# Side-chain swaps in a minibinder against nucleoid-associated protein HG453_002105

The binder covers a largely nonpolar surface of HG453_002105, a nucleoid-associated protein from a Clostridiales bacterium. This surface comprises a methionine-rich helix, the loop preceding it and a stretch near the C terminus. All structures and outcomes here are computed, and none has been tested experimentally.

Target sequence, possibly one domain of the protein: MGRGFQSGMGGFGGINMNQLMKQAKKMQEEMEKTQEDLASKVFESTAGGGAISVKANGKKQITEIKLEKDVVDPDDVEMLEDLIMTCINDVMSKIDSASNAEFGKYNIPGLGL

Starting binder, 72 residues: SPIDFDEVLKNAHDRKLRRRFVEAQGPQLKRFFGLSDEQLDQLVEEVENMPADEFAEFIRRLESIVRILARL

Co-folded model of the target and the binder:
């Protein structure tokens, strides 16, 4: 019981498999909840001074594209395409940043990646 | 580098295959659980000797964690 503050690993020279399994269960449960919360979160970016906005969820599904009427110019479709691409790339970057903020501490190269 | 968790679980009764899995994933397990080198060596020994159902439960939890990280 009183094997120090973090007594879960079985003390000097040993491991405590019961504590290791409890640690894995707790981590799994916390990560599952965080993933669910992130997946349902709404992210938004704008471009063209707010003339275009894009919303996406944490699963990177685009859920809304809004265009102000004045940004639609039939004689300059390329500018509209560029604004849309900018807005989408920005919202995807925001999702990646949020994911890294929640899960960056678990960065383990080669573990299921 | 993909982990074949289904193969590991199907062979949970095979102590030699358990050892191979833990040794192959040693650096990742060490980092994830904050183990010393000595503690990792002892994990290898414990894996060989634990009940198969406990090993399977441990692997299933690791699989869930890895799947969450891989979707990021």
């Amino acid at each position: 019981m009183g094997r120090g503050f973090q007594s879960g690993m079985g003390g000097f020279g040993g491991i405590n498999m019961n504590q290791l399994m409890k640690q894995a269960k707790k981590m799994q449960e916390e990560m599952e909840k965080t993933q669910e919360d992130l997946a349902s979160k709404v992210f938004e970016s704008t471009a063209g001074g707010g003339a275009i906005s894009v919303k996406a969820n944490g699963k990177k599904q685009i859920t809304e594209i809004k265009l102000e009427k004045d940004v639609v110019d039939p004689d300059d479709v390329e500018m509209l395409e560029d604004l849309i691409m900018t807005c989408i790339n920005d919202v995807m970057s925001k999702i990646d940043s949020a994911s890294n903020a929640e899960f960056g501490k678990y960065n383990i190269p080669g573990l299921g990646l | 580098s993909p982990i074949d968790f289904d193969e590991v679980l199907k062979n949970a009764h095979d102590r030699k295959l358990r050892r191979r899995f833990v040794e192959a994933q040693g650096p990742q397990l060490k980092r994830f659980f904050g183990l010393s080198d000595e503690q990792l060596d002892q994990l290898v020994e414990e894996v060989e000797n634990m009940p198969a159902d406990e090993f399977a439960e441990f692997i299933r939890r690791l699989e869930s964690i890895v799947r969450i990280l891989a979707r990021l």

Each design is compared with the baseline, the best design up to that point. All swaps are in the binder.

## Histidine in place of Arg61

Histidine in place of Arg61, in helix 4, has a positive predicted effect. The arginine lies close to the like charge of target Lys25. Histidine still packs against that lysine and hydrogen-bonds to target Gln28, and it adds packing with Ala24 and Gln28. Being mostly uncharged, it probably relieves repulsion. This design becomes the baseline.

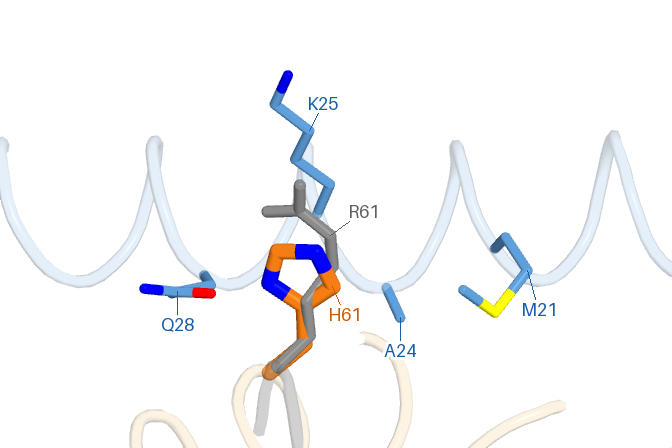
Histidine (orange) in place of Arg61 (gray), with target Met21, Ala24, Lys25 and Gln28 in blue. These views use one predicted model apiece and draw its polar contacts as dashes; only those that persist from model to model count as bonds in the text.

## Glutamate in place of Gln42

Glutamate in place of Gln42, in helix 3, is predicted to be harmless. It stays against target Ile15 but loses glutamine's contact with Gly14 and its hydrogen bond to the Ile15 backbone, which suggests that neither is essential. The baseline keeps glutamine.

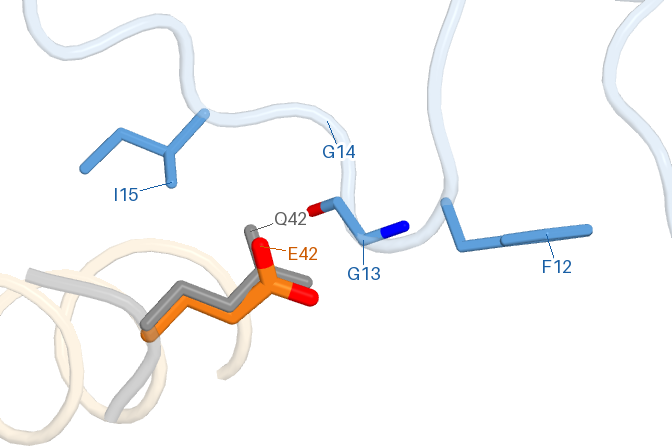
Glutamate in place of Gln42, beside target Gly13, Gly14 and Ile15.

## Leucine in place of Gln28

The calculation favors leucine in place of the binder's Gln28, in helix 2. Both side chains meet target Ile108 and Leu111, though leucine gives up Gly110. A nonpolar group probably suits these aliphatic partners better than an amide. Other contacts also shift, with binder Arg31 gaining hydrogen bonds to the backbone of target Lys105 and Asn107. Leucine is carried forward.

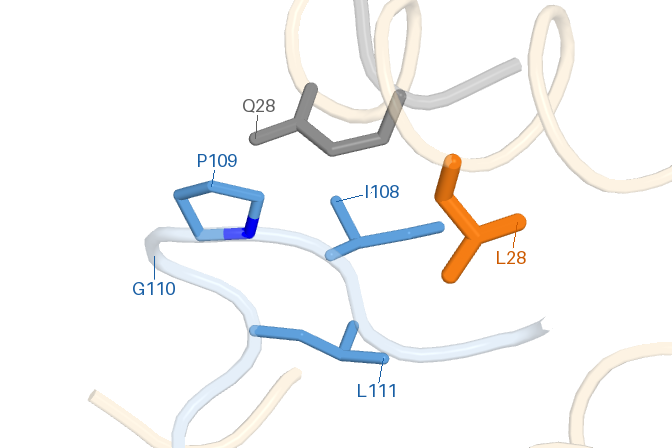
Leucine in place of binder Gln28, with target Ile108, Pro109, Gly110 and Leu111.

## Valine in place of Leu28, isoleucine in place of Phe33, proline in place of Glu54

This design is far inferior by the score. In helix 2, the shorter Val28 keeps target Leu111 but loses Ile108, while Ile33 retains phenylalanine's partners. Position 54, in helix 4, only grazes target Met21 before and after, although proline can strain a helix. The penalty cannot be assigned to one swap, and all are discarded.

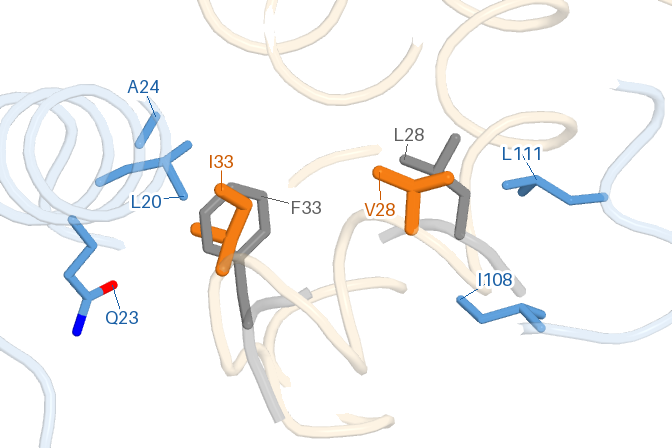
Valine in place of Leu28 and isoleucine in place of Phe33, with target Leu20, Gln23, Ala24, Ile108 and Leu111.

## Leucine in place of Phe32

With leucine in place of Phe32, in helix 2, the score is essentially unchanged. The side chain trades target Met27 and Tyr106 for Ile108, and binder Phe33 picks up Met27. Nonpolar packing seems to be redistributed at little cost. The baseline stands.

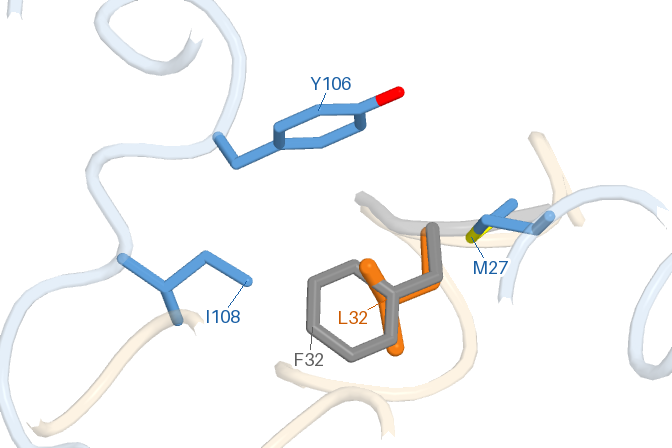
Leucine in place of Phe32, among target Met27, Tyr106 and Ile108.

## Glutamate in place of Gln42, alongside Leu28

Glutamate in place of Gln42, now on the baseline containing Leu28, has a neutral predicted effect. This time both side chains pack against target Ile15 and hydrogen-bond to its backbone. The added charge brings no new partner, and glutamine stays.

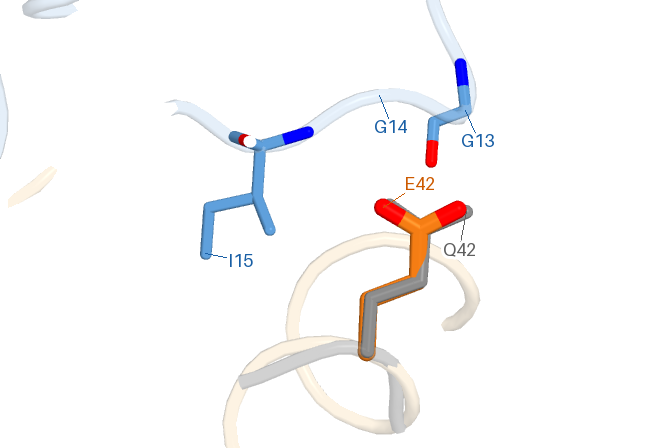
Glutamate in place of Gln42, near target Gly13, Gly14 and Ile15.

## Methionine in place of Phe58

Methionine in place of Phe58, in helix 4, is predicted to be harmful. The ring spans target Leu20, Met21 and Ala24, whereas methionine reaches only Met21. A slim, flexible chain probably fills this patch less well than a broad ring. Phenylalanine is retained.

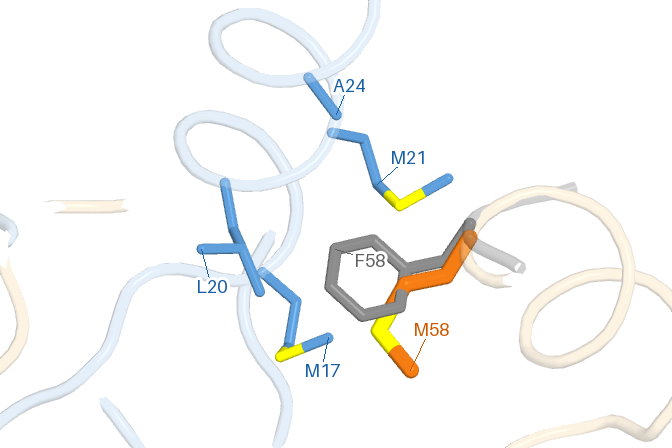
Methionine in place of Phe58, facing target Met17, Leu20, Met21 and Ala24.

## Alanine in place of Glu46, tyrosine in place of Phe58, tyrosine in place of Ser64

The calculation strongly disfavors this combination. In the baseline, Glu46 of helix 3 rests on target Met17, Phe58 covers the patch around Met21, and Ser64 of helix 4 hydrogen-bonds to target Gln28. The new design yields no reliable binding geometry, so its contacts cannot explain the result. Lost packing, a buried hydroxyl and crowding are all possible causes. No swap is kept.

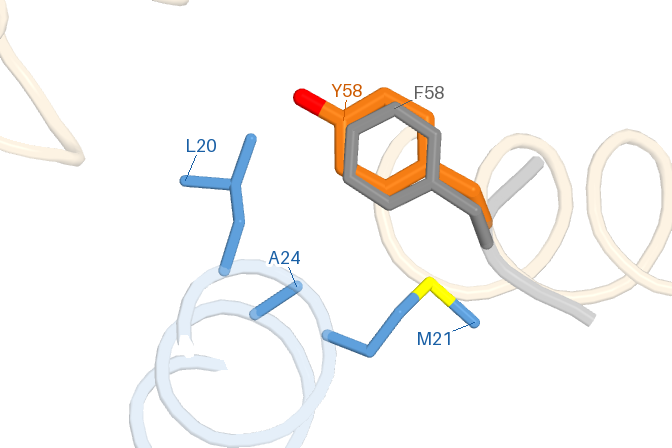
Tyrosine in place of Phe58, with target Leu20, Met21 and Ala24.

## Serine in place of Arg31

Serine in place of Arg31, in helix 2, is neither favored nor disfavored. Arginine hydrogen-bonds to the backbone of target Lys105 and Asn107 and packs against Ile108, while serine only brushes this loop. Binder Pro27 and Leu69 gain contacts with the loop as others are lost. The arginine's hydrogen bonds appear dispensable, but the baseline is unchanged.

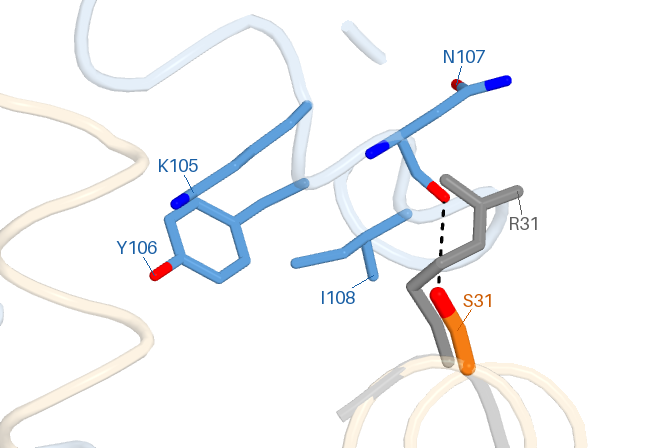
Serine in place of Arg31, beside the target loop from Lys105 to Ile108.

## Glutamine in place of Leu35, tyrosine in place of His61, isoleucine in place of Leu72

The predicted effect of these swaps is strongly negative. Tyr61 packs on target Ala24, Lys25 and Gln28 but lacks histidine's hydrogen bond. Loop position 35 turns polar while remaining in marginal contact with target Ile15, and terminal Ile72 keeps Phe103. Elsewhere, binder Glu46 loses target Met17 and binder Leu69 loses Phe103. No single cause is isolated, and the design is dropped.

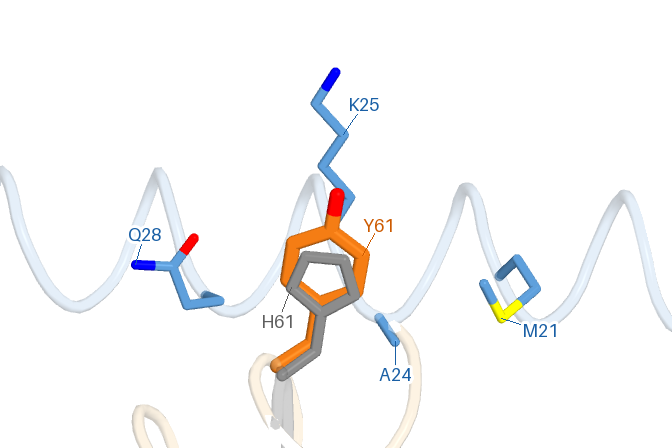
Tyrosine in place of His61, with target Met21, Ala24, Lys25 and Gln28.

## Isoleucine in place of Leu69

Isoleucine in place of Leu69, in helix 4, scores level with the baseline. It holds target Met31 and Tyr106 but no longer reaches Phe103 or Leu113. The remaining nonpolar packing seems sufficient. Leucine stays.

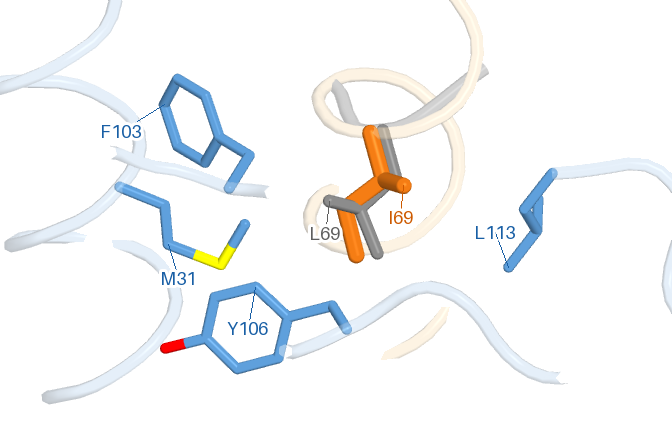
Isoleucine in place of Leu69, among target Met31, Phe103, Tyr106 and Leu113.

## Valine in place of Pro27

The calculation is indifferent to valine in place of Pro27, in helix 2. Either residue makes only glancing contact with target Ile108, consistent with a peripheral position. The swap is not adopted.

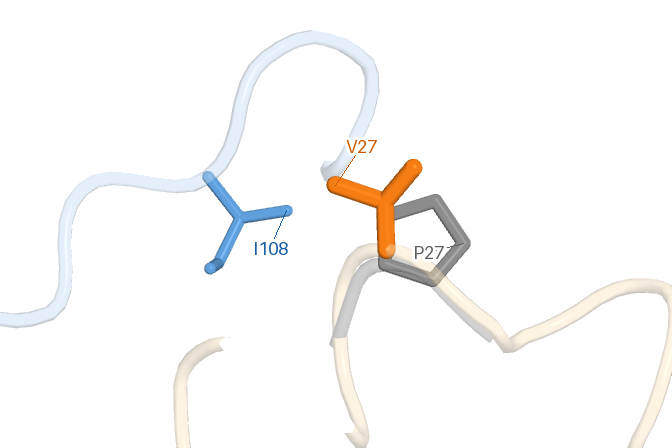
Valine in place of Pro27, near target Ile108.

## Leucine in place of His61, leucine in place of Ile65, serine in place of Leu72

Together these swaps are predicted to be harmless. Leu61 loses the hydrogen bond to target Gln28 but adds packing with Met21. Leu65, also in helix 4, loses target Met31, and Ser72 still touches Phe103. A new salt bridge between binder Glu57 and target Lys25 may offset the losses. The baseline is retained.

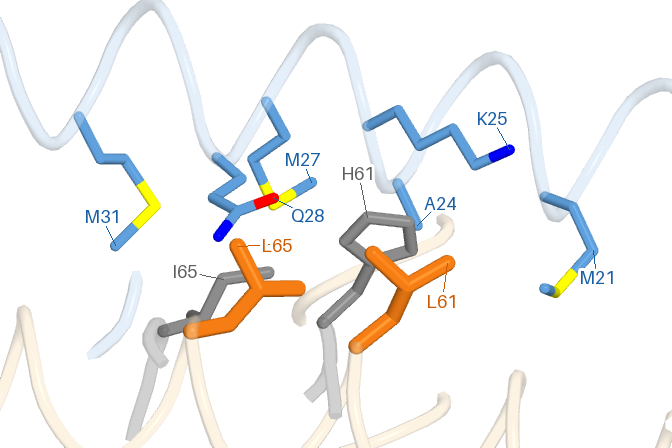
Leucine in place of both His61 and Ile65, along the target helix from Met21 to Met31.

## Isoleucine in place of Phe33

On its own, isoleucine in place of Phe33 is inferior by the score. Both residues meet target Leu20, Gln23 and Ala24, so the local partners do not explain the difference. Farther away, binder Glu46, Ile68 and Leu69 lose target Met17, Gln35 and Phe103, respectively. The change of shape may alter how the binder sits, and it could account for part of the earlier penalty with Val28 and Pro54. Phenylalanine remains.

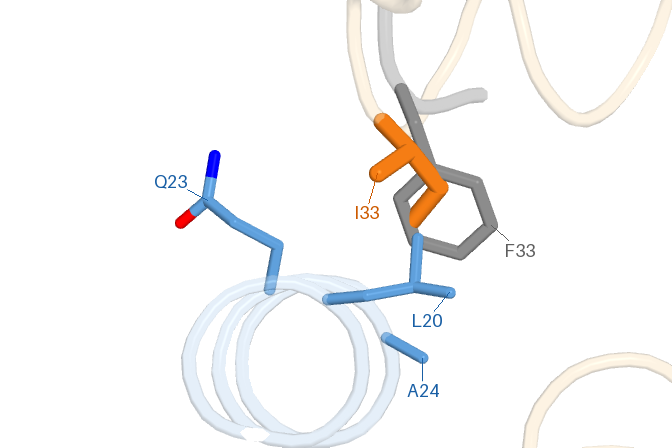
Isoleucine in place of Phe33, against target Leu20, Gln23 and Ala24.

## Leucine in place of Phe32, methionine in place of Ile65, alanine in place of Leu72

This set of swaps is predicted to be helpful. Met65 keeps isoleucine's contacts with target Met27, Gln28 and Met31 and extends to Ala24. Leu32 preserves packing on target Met27 and Tyr106, and Ala72 on Phe103. Methionine's reach is a plausible contributor, given that Leu32 alone is neutral, but its effect is not isolated. All three swaps enter the baseline.

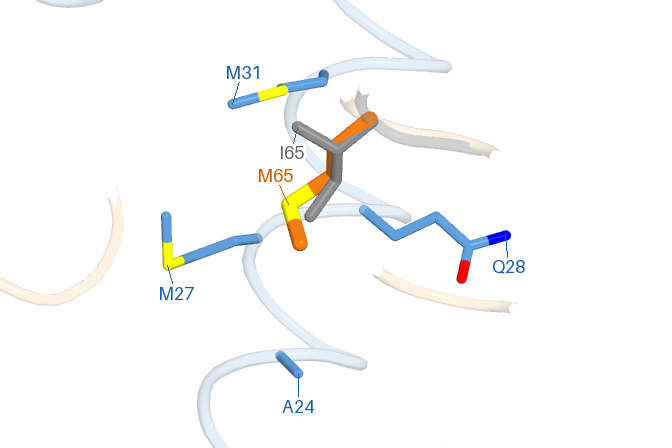
Methionine in place of Ile65, with target Ala24, Met27, Gln28 and Met31.

## Tryptophan in place of Phe33, arginine in place of Glu57, asparagine in place of Ser64

By the score, this design falls far below the baseline. Trp33 gains a hydrogen bond to the backbone of target Leu20 but loses Met27. In helix 4, Arg57 largely withdraws from target Met21, while Asn64 keeps the hydrogen bond to Gln28. Binder Met50 and Phe58 lose target Met17 and Ala24, respectively. Tryptophan's bulk or a positive charge near target Lys25 could be responsible, and the design cannot separate them. It is set aside.

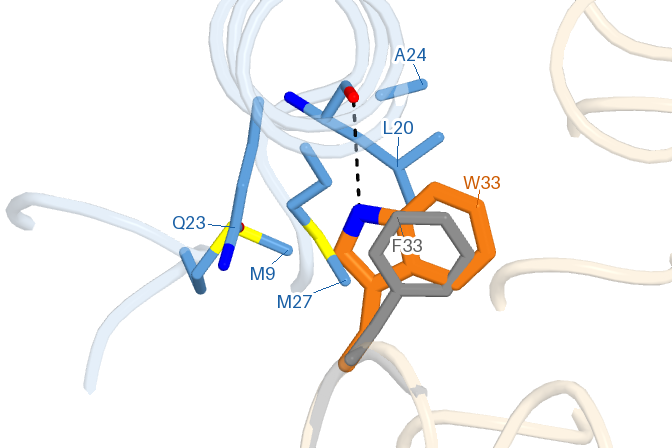
Tryptophan in place of Phe33, with target Leu20, Gln23, Ala24 and Met27.

## Valine in place of Ala12

Valine in place of Ala12 has no appreciable predicted effect. This loop position makes no persistent contact with the target in either form, so the larger side chain adds nothing to the interface. Alanine is kept.

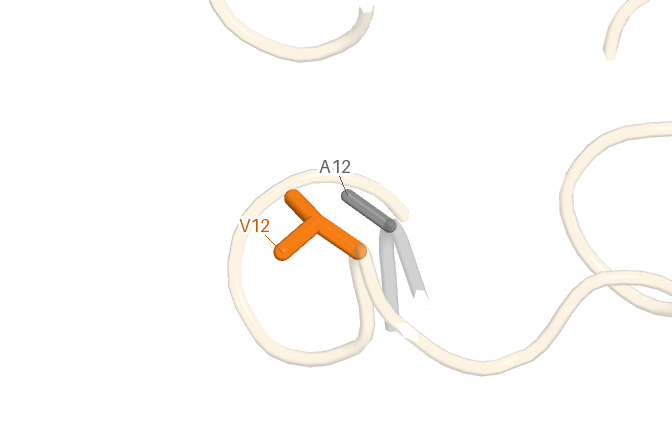
Valine in place of Ala12, with no target residue near enough to be drawn.

## Alanine in place of Pro27, glycine in place of Arg31, alanine in place of Arg71

These swaps are favored by the calculation. Gly31 gives up arginine's hydrogen bond to the backbone of target Lys105 and its packing on Tyr106 and Ile108. Ala27 only skims target Pro109, and Ala71 in helix 4 skims Gln35, where arginine had no lasting contact. Meanwhile, binder Leu32 gains target Ile108 and binder Val66 gains Leu111. Smaller side chains may let the target loop settle against nonpolar residues, although serine alone at position 31 brings no gain and no swap can be credited individually. This design becomes the baseline.

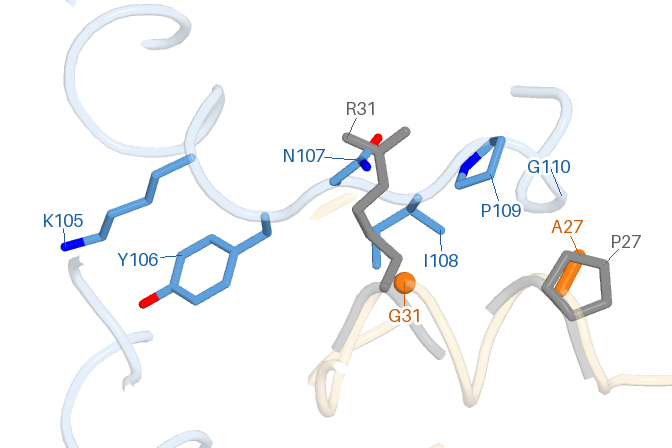
Alanine in place of Pro27 and glycine in place of Arg31, beside the target loop from Lys105 to Gly110.

## The resulting binder

The best design overall carries Ala27, Leu28, Gly31, Leu32, His61, Met65, Ala71 and Ala72. It is far superior to the starting binder by the score, and its interface is predicted with confidence.

Final sequence: SPIDFDEVLKNAHDRKLRRRFVEAQGALLKGLFGLSDEQLDQLVEEVENMPADEFAEFIRHLESMVRILAAA

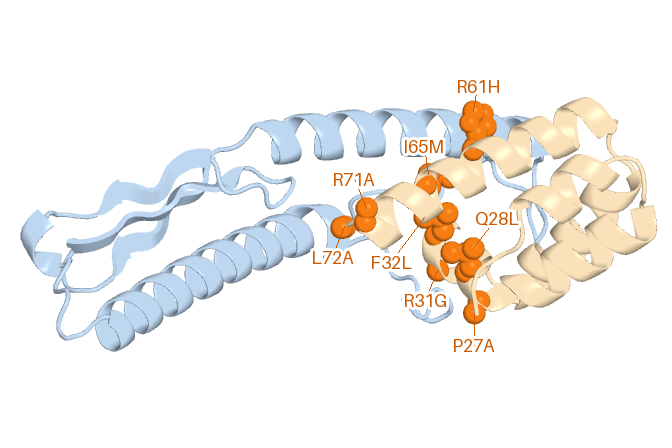
The final complex, with the target in pale blue, the binder in pale orange and side chains that differ from the start as orange spheres.

## What the predictions favor on this target

The predictions favor continuous nonpolar packing along the target helix. Binder Phe33 and Phe58 flank target Leu20 and Ala24, and phenylalanine is preferred to isoleucine at 33 and to methionine at 58. Binder Leu43, Glu46 and Met50 cover target Met17. Methionine at 65, favored as part of a combination, spans the target from Ala24 to Met31.

Opposite target Lys25, histidine is preferred to arginine at binder position 61, probably because it avoids a like charge. His61 and Ser64 supply hydrogen bonds to target Gln28, although leucine at 61 is tolerated in one combination.

The target's C-terminal stretch also suits nonpolar partners: leucine at binder position 28 against Ile108, leucine or phenylalanine at 32, and Val66, Ile68 and Leu69 over Leu111, Phe103 and Tyr106. Small residues suffice at binder positions 27, 31, 71 and 72, and position 42 accepts glutamine or glutamate.

The calculations argue against a positive charge facing target Lys25, a polar amide at binder position 28, and smaller side chains at either anchoring phenylalanine. Tryptophan at 33, proline at 54 and tyrosine at 58, 61 or 64 occur only in strongly disfavored combinations, so they merit caution although their individual effects are unknown.